# Nanobody substitutions against an ArsR family transcriptional regulator

The target is an ArsR family transcriptional regulator from an unclassified Hahella.

Target sequence, possibly a single domain: MDTEQEEEVKIIARQIFEYLQSHPSAADSLQGVMRWWLAGEAVSSRERVLRALESLVREGVVGRRSISDGGVIFYSLEKL

Starting nanobody, numbered sequentially along the chain: EVQLVESGGGLVQAGGSLRLSCVASGIIFEEGLMAWYRQPPGNERDWVATIIGDFINYADSVKGRFTVSRDNAKNTLYLQMNSLEPEDTATYYCWDFFNSIWGQGTLVTVSS

The two are predicted to dock like this:
């Protein structure tokens, strides 16, 4: 992943973090994150949004759970 | 330039306590996403704890024994480590997520 992609991923992660500060009960799929959490932002690729979410999961800020058909739900772990 | 400097590591016997410090320069510490990580000898770097604003989350292996706190006036993050076990032996790193900056690390050795 090149430097431009890494910068974009960090921008998305900050946008997700800012959304969760205002919406501590937020929970949705990747598609819902792109539609609702990042609404009004310049839309990035699905892959980059997923990478941003996964980096926040590694940091213990965002939770992730699998559902029965292989889907994944991302959620705020607590008030940010 | 943003810099993170850890200190407070050393040799301690099992059951003992240590407090680590991470002094940040060149950033607004209060609003950042900061974390502690540790790297046991010969192993990968493992997440320990994260602090962002008033939110703090811990790895299950340290929950109840380790406490993160912050002094914004001194731009310093702390990790209070109690009831230390030999498995806590590692180099401990401070991490600034949004700036992608690691500190140089401080070694903690817990002897039995």
């Amino acid at each position: 992943m090149d430097t431009e992609q890494e910068e974009e991923v960090k921008i998305i992660a900050r946008q997700i973090f800012e959304y969760l500060q205002s919406h501590p009960s937020a929970a949705d799929s990747l598609q819902g994150v792109m539609r609702w959490w990042l609404a009004g932002e310049a839309v990035s690729s699905r892959e980059r949004v997923l990478r941003a979410l996964e980096s926040l999961v590694r940091e213990g800020v965002v939770g992730r759970r699998s559902i029965s058909d292989g889907g994944v739900i991302f959620y705020s772990l607590e008030k940010l | 330039e943003v810099q993170l400097v850890e200190s407070g590591g050393g040799l301690v016997q099992a059951g003992g306590s240590l407090r680590l410090s991470c002094v940040a320069s060149g950033i607004i510490f209060e609003e950042g996403l900061m974390a502690w990580y540790r790297q046991p000898p010969g192993n990968e770097r493992d997440w320990v704890a994260t602090i962002i604003g008033d939110f703090i989350n811990y790895a299950d292996s340290v929950k109840g024994r380790f406490t993160v706190s912050r002094d914004n006036a001194k731009n310093t993050l702390y990790l209070q480590m109690n009831s230390l076990e030999p498995e806590d032996t590692a180099t401990y790193y401070c991490w600034d997520f949004f700036n992608s900056i690691w500190g140089q690390g401080t070694l903690v050795t817990v002897s039995s």

Every structure and binding outcome here comes from computation rather than experiment.

## CDR3 and the CDR1 and CDR2 loops

In the first step, F55→L + F97→V made the nanobody bind far worse in the prediction. Its F97, in CDR3, had lain against target K10, A13, S55, L56 and E59, with a backbone hydrogen bond to K10. Its F55, in CDR2, had rested on target E78. With both rings replaced by smaller aliphatic side chains, no reliable complex emerged. Lost packing is a plausible cause, though neither substitution could be blamed alone.

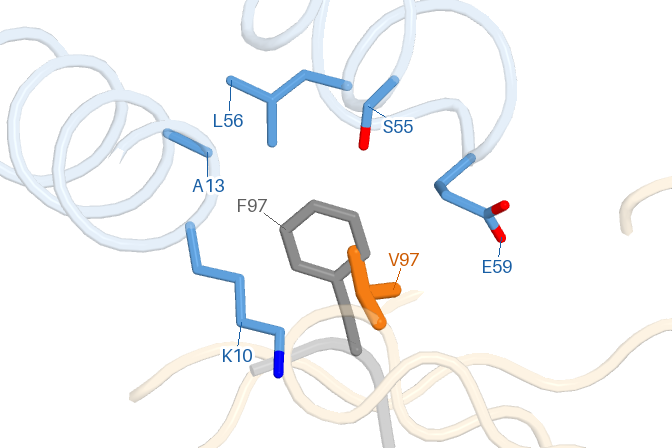
F97→V near target K10, A13, S55, L56 and E59, with the old side chain gray, the new one orange and target residues blue. Throughout, dashed lines are the polar contacts of just the one model drawn; the discussion ignores those that don't recur across predictions.

For G32→S + Y58→A, the computed binding verdict was favorable. Neither the CDR1 position nor the CDR2 position touched the target consistently, before or after, so contacts did not explain the gain. The pair was carried forward as the working design.

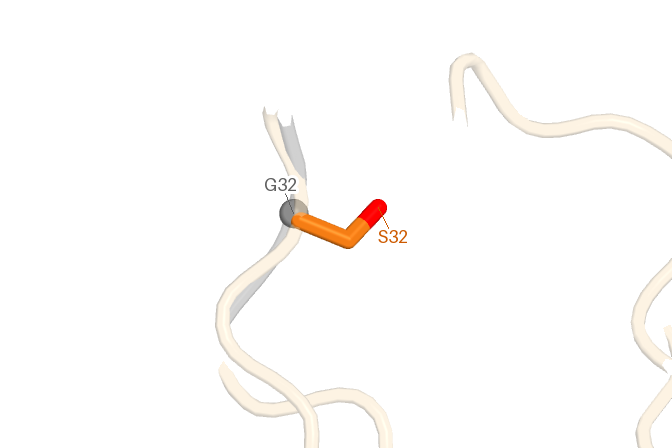
G32→S, with no target residue near enough to draw.

## Side chains facing the target helices

The verdict on L33→N was sharply reduced predicted binding. This CDR1 leucine had packed against target E59 and V61, and the variant could not be placed with confidence. Asparagine is close to leucine in size but polar, which suggested that the spot needed a hydrophobic surface.

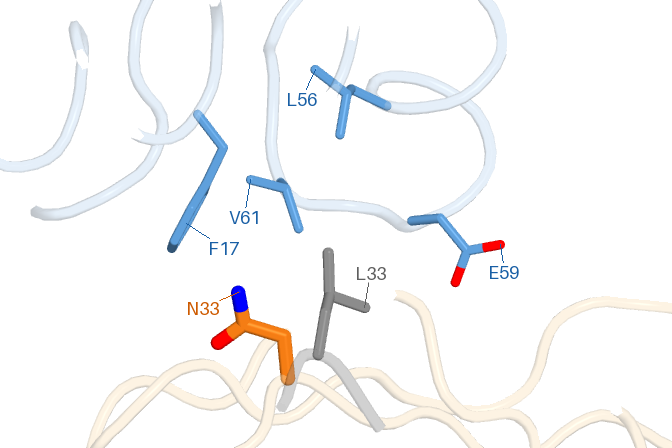
L33→N laid onto the earlier pose, near target F17, L56, E59 and V61.

The F98→L substitution severely compromised modelled affinity. In CDR3, F98 had covered target A13, R14 and F17 along one helix, whereas the leucine version had no dependable binding pose. Leucine is still hydrophobic, so the ring's reach or flat face probably mattered.

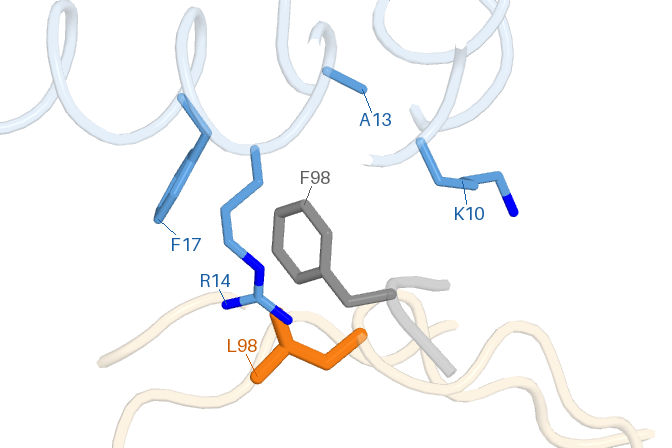
F98→L laid onto the earlier pose, near target K10, A13, R14 and F17.

With F97→W installed, the nanobody was expected to be a much poorer binder. The phenylalanine had bridged the target helix carrying K10 and A13 and the one carrying S55, L56 and E59. Tryptophan kept the position aromatic, yet the complex became uncertain. Its fused rings may have been too wide for that space.

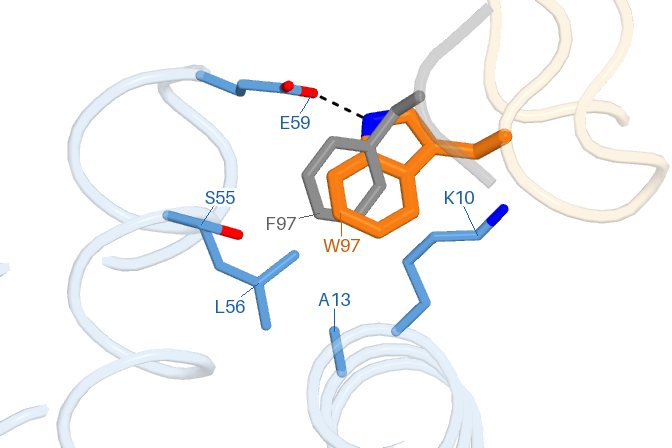
F97→W near target K10, A13, S55, L56 and E59.

L33→H + F97→Q brought a large predicted loss in complex formation. Both hydrophobic side chains had leaned on target E59, with L33 also meeting V61 and F97 reaching across to K10 and A13. Their polar replacements yielded no trustworthy pose. That fitted a need for nonpolar packing here, although the two effects could not be separated.

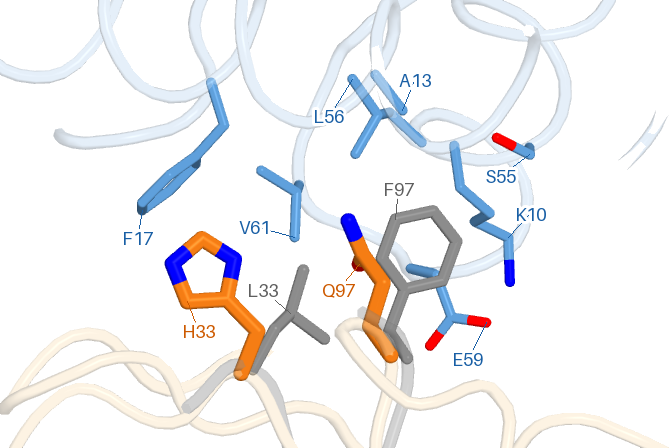
L33→H + F97→Q laid onto the earlier pose, near target K10, A13, F17, S55, L56, E59 and V61.

I52→P + S100→Y made the modelled binding much weaker. The nanobody's I52, in CDR2, had packed on target F17, and its S100, in CDR3, had hydrogen-bonded to target K10. The variant did not settle into a credible complex. Proline could have distorted CDR2, tyrosine could have crowded the lysine, or both.

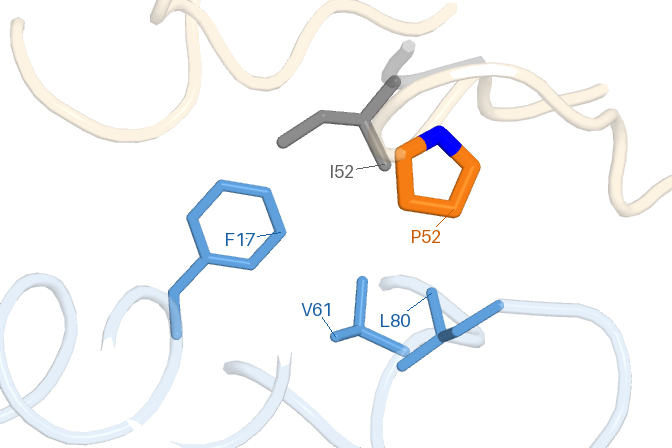
I52→P near target F17, V61 and L80.

## Along CDR1

For F29→I, the predicted effect on binding was favorable. Neither side chain made a lasting contact with the target, and elsewhere the nanobody's F98 even lost its packing on target F17. The contacts therefore offered no explanation, though an indirect effect on loop shape was conceivable. I29 joined the working design.

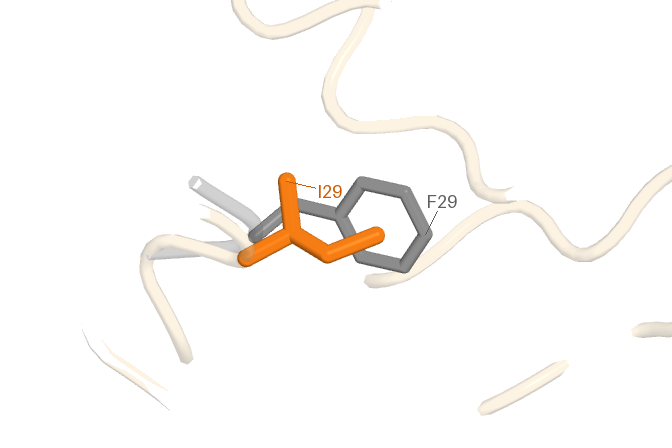
F29→I, with no target residue within drawing distance.

The verdict on E31→T was essentially unchanged computed binding. The glutamate had only grazed target R14, and threonine made no consistent contact, so little seemed to depend on the negative charge. The nanobody's L33 and F98 both picked up packing on target F17, to no net benefit. The working design kept E31.

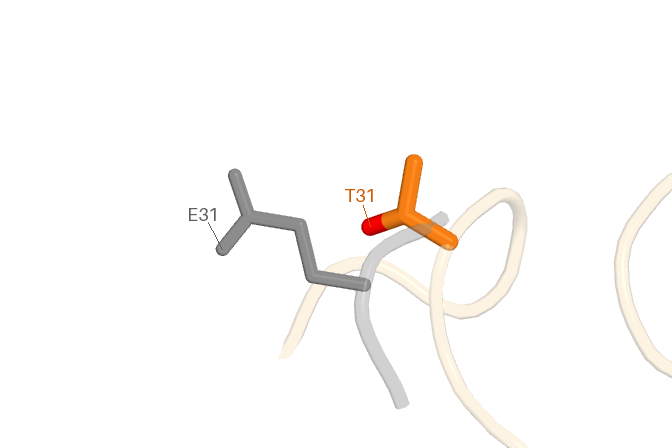
E31→T, with no target residue close enough to show.

The L33→D substitution cut predicted affinity drastically. Where leucine had lain against target E59 and V61, aspartate left the complex unresolved. Putting a carboxylate beside a glutamate invites repulsion, but neutral asparagine had also fared badly. Loss of the hydrophobic side chain was the simpler inference.

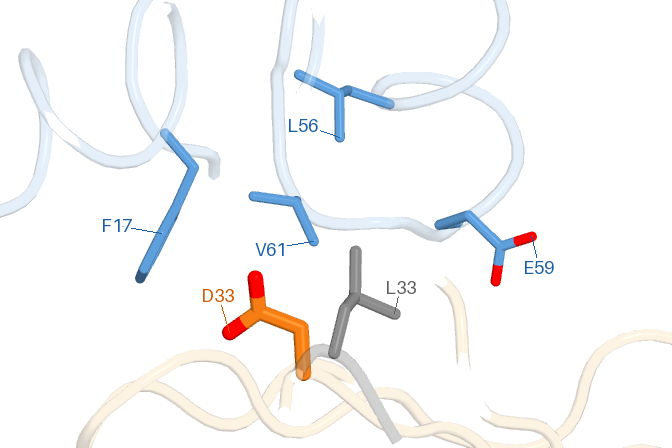
L33→D laid onto the earlier pose, near target F17, L56, E59 and V61.

## Around target K10 and the V61 patch

With S100→N installed, the nanobody was predicted to be a far inferior binder. Serine had hydrogen-bonded to target K10, while asparagine merely brushed it. An amide can accept a hydrogen bond from lysine too, so the short reach and placement of the serine hydroxyl were probably what counted.

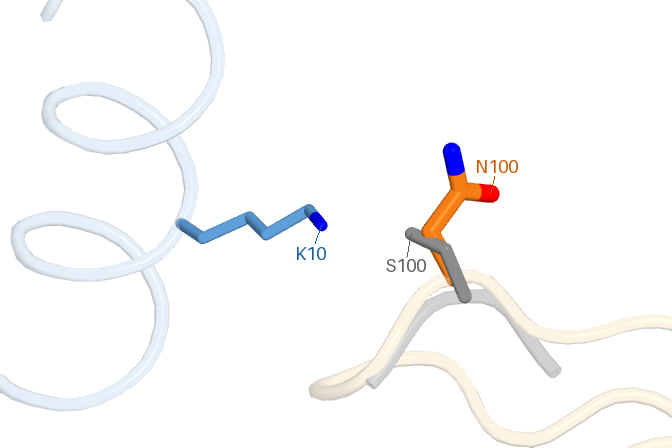
S100→N near target K10.

F55→Y meant a loss for the modelled complex. In the working design, this CDR2 ring packed against target V61, L77 and E78. Tyrosine kept those contacts and added a hydrogen bond to the backbone of target G60, yet still did worse. The new bond may not have repaid the cost of stripping water from a hydroxyl beside a largely hydrophobic patch.

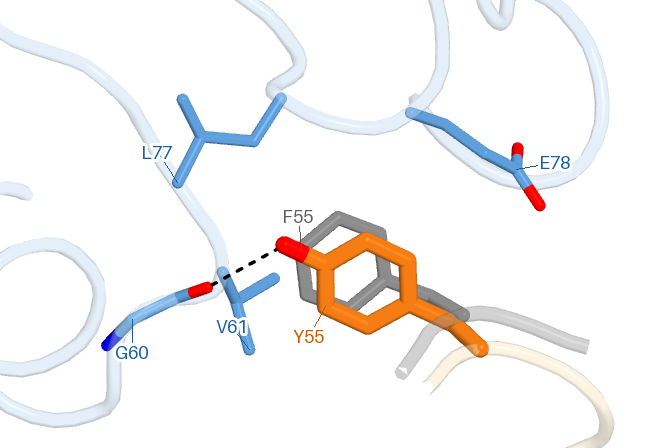
F55→Y near target G60, V61, L77 and E78.

E31→R + W95→Y left the nanobody binding about as well as before in the prediction. Position 31 gave up its faint touch on target R14. In CDR3, W95 had hydrogen-bonded to target E59, whereas tyrosine packed against E59 and hydrogen-bonded to target K10 instead. The nanobody's L33 and F98 also gained packing on target F17. One polar contact may have compensated for another, but the substitutions could also have masked each other. Neither was kept.

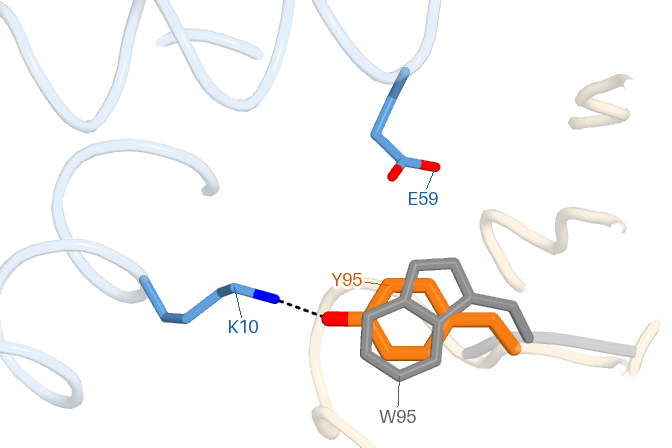
W95→Y near target K10 and E59.

## Target E59 and the CDR1 rim

For T50→K, the computed binding verdict was strongly unfavorable. This CDR2 threonine had hydrogen-bonded to the backbone of target E59. Lysine kept that bond and added a salt bridge to the same residue, but the pose shifted. Framework residue Y37 lost its hydrogen bond to E59, and framework W47 lost both its packing there and its bond to the E59 backbone. Although the nanobody's F98 regained target F17, the long side chain appeared to disrupt more than it added.

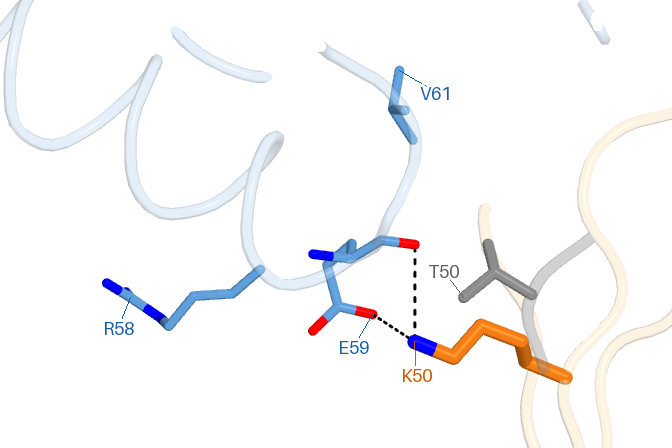
T50→K near target R58, E59 and V61.

The verdict on E31→I was no real change in expected binding. The glancing contact with target R14 disappeared, and isoleucine found no steady partner. Polar, positive and hydrophobic replacements had now all appeared in neutral variants, suggesting that this side chain contributed little. E31 stayed.

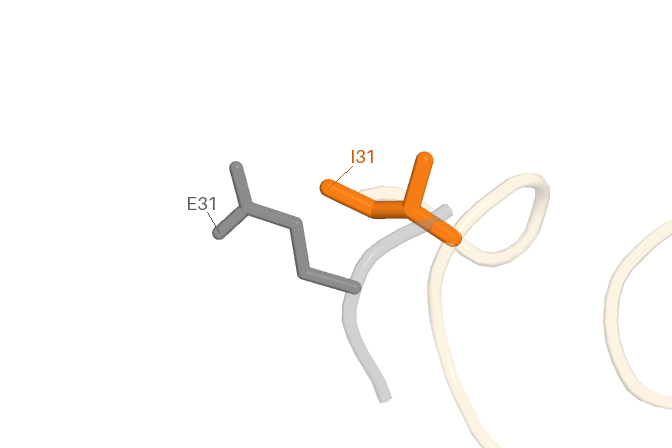
E31→I, with no target residue near enough to appear.

The T50→N substitution greatly weakened predicted affinity. Asparagine preserved the hydrogen bond to the backbone of target E59, but again the pose moved. The nanobody's W47 lost its bond to that backbone and its packing on target E59 and G60. New packing of the nanobody's I52 on G60 and F98 on target F17 did not make up for it. Together with the lysine result, this suggested that threonine's compact shape let W47 sit properly.

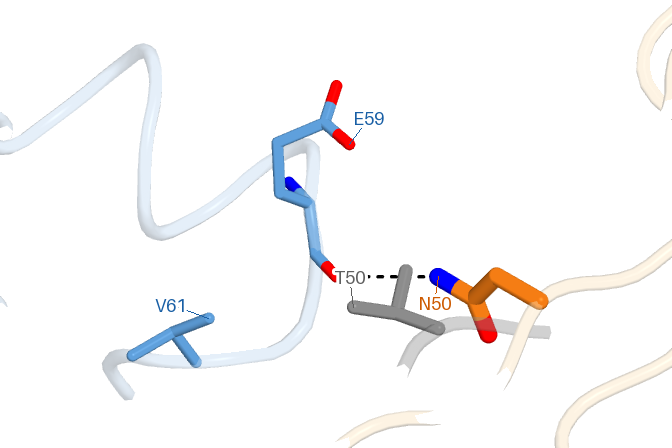
T50→N near target E59 and V61.

## The helix from K10 to Q21 and its neighbor

With F98→D + S100→E installed, the nanobody was a much weaker binder in the model. Its F98 had packed on target A13 and R14, and its S100 had hydrogen-bonded to target K10. Acidic side chains might seem a good match for lysine and arginine, but no convincing complex formed. Both positions had already resisted milder changes, so fit probably mattered more than complementary charge.

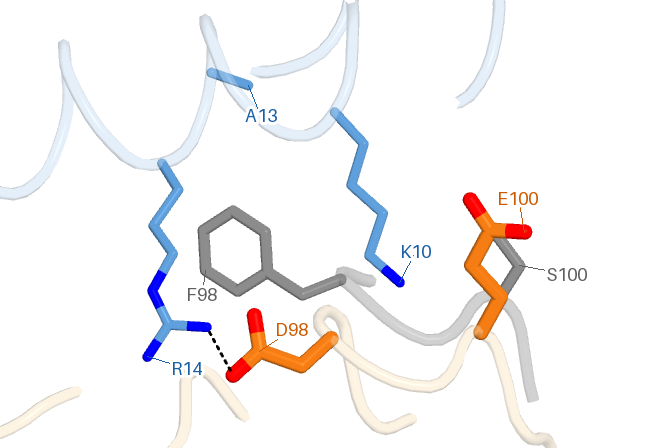
F98→D + S100→E near target K10, A13 and R14.

G53→Q + F97→Y produced a predicted gain in complex formation. The CDR2 glycine had made no regular contact, whereas glutamine packed on target F17 and hydrogen-bonded to target Q21. In CDR3, tyrosine kept phenylalanine's packing on target K10, A13, S55 and E59 and its backbone bond to K10, while adding a hydrogen bond to S55. The nanobody's F98 also gained packing on K10. Both new side chains seemed to extend the interface without disturbing it, but neither was tested alone. The pair entered the working design.

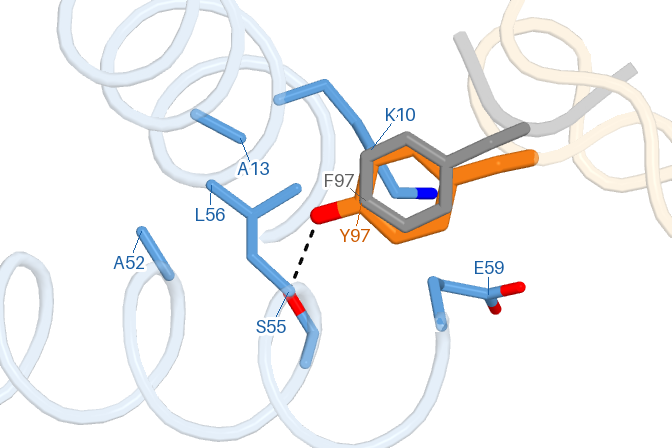
F97→Y near target K10, A13, A52, S55, L56 and E59.

## The complete interface

The best design overall carried F29→I + G32→S + G53→Q + Y58→A + F97→Y. It was predicted to bind far better than the starting nanobody, with a confidently modelled interface.

Final sequence: EVQLVESGGGLVQAGGSLRLSCVASGIIIEESLMAWYRQPPGNERDWVATIIQDFINAADSVKGRFTVSRDNAKNTLYLQMNSLEPEDTATYYCWDYFNSIWGQGTLVTVSS

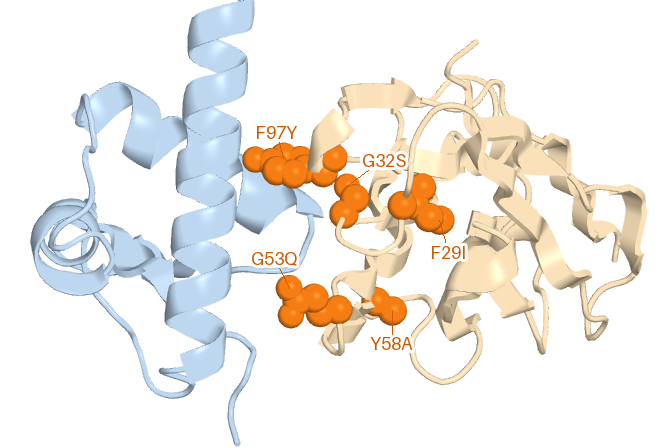
The final complex, with the target pale blue, the nanobody pale orange and side chains that differ from the start as orange spheres.

## What this target wants

The predictions favor a close fit around target E59 and G60, supplied by the nanobody's L33, Y37, W47, T50, N57 and W95. They favor hydrophobic leucine at 33 and compact threonine at 50. Polar or acidic residues at 33, and longer side chains at 50, are best avoided.

In CDR3, they favor a single aromatic ring at 97 between the target helices, phenylalanine at 98 against target R14, and a small serine at 100 bonding to target K10. Tyrosine at 97 appeared in the best design, while tryptophan and the variants with valine or glutamine there scored far worse. So did acidic residues at 98 and 100 together.

In CDR2, they favor phenylalanine over tyrosine at 55 against target V61 and L77. The best design also covered target F17 with I52 and Q53, the latter reaching target Q21. Position 31 looked permissive, and the changes at 29, 32 and 58 came with predicted gains that direct contacts did not explain. Above all, the predictions favor preserving the existing fit, since an extra hydrogen bond or salt bridge was no guarantee of a better design.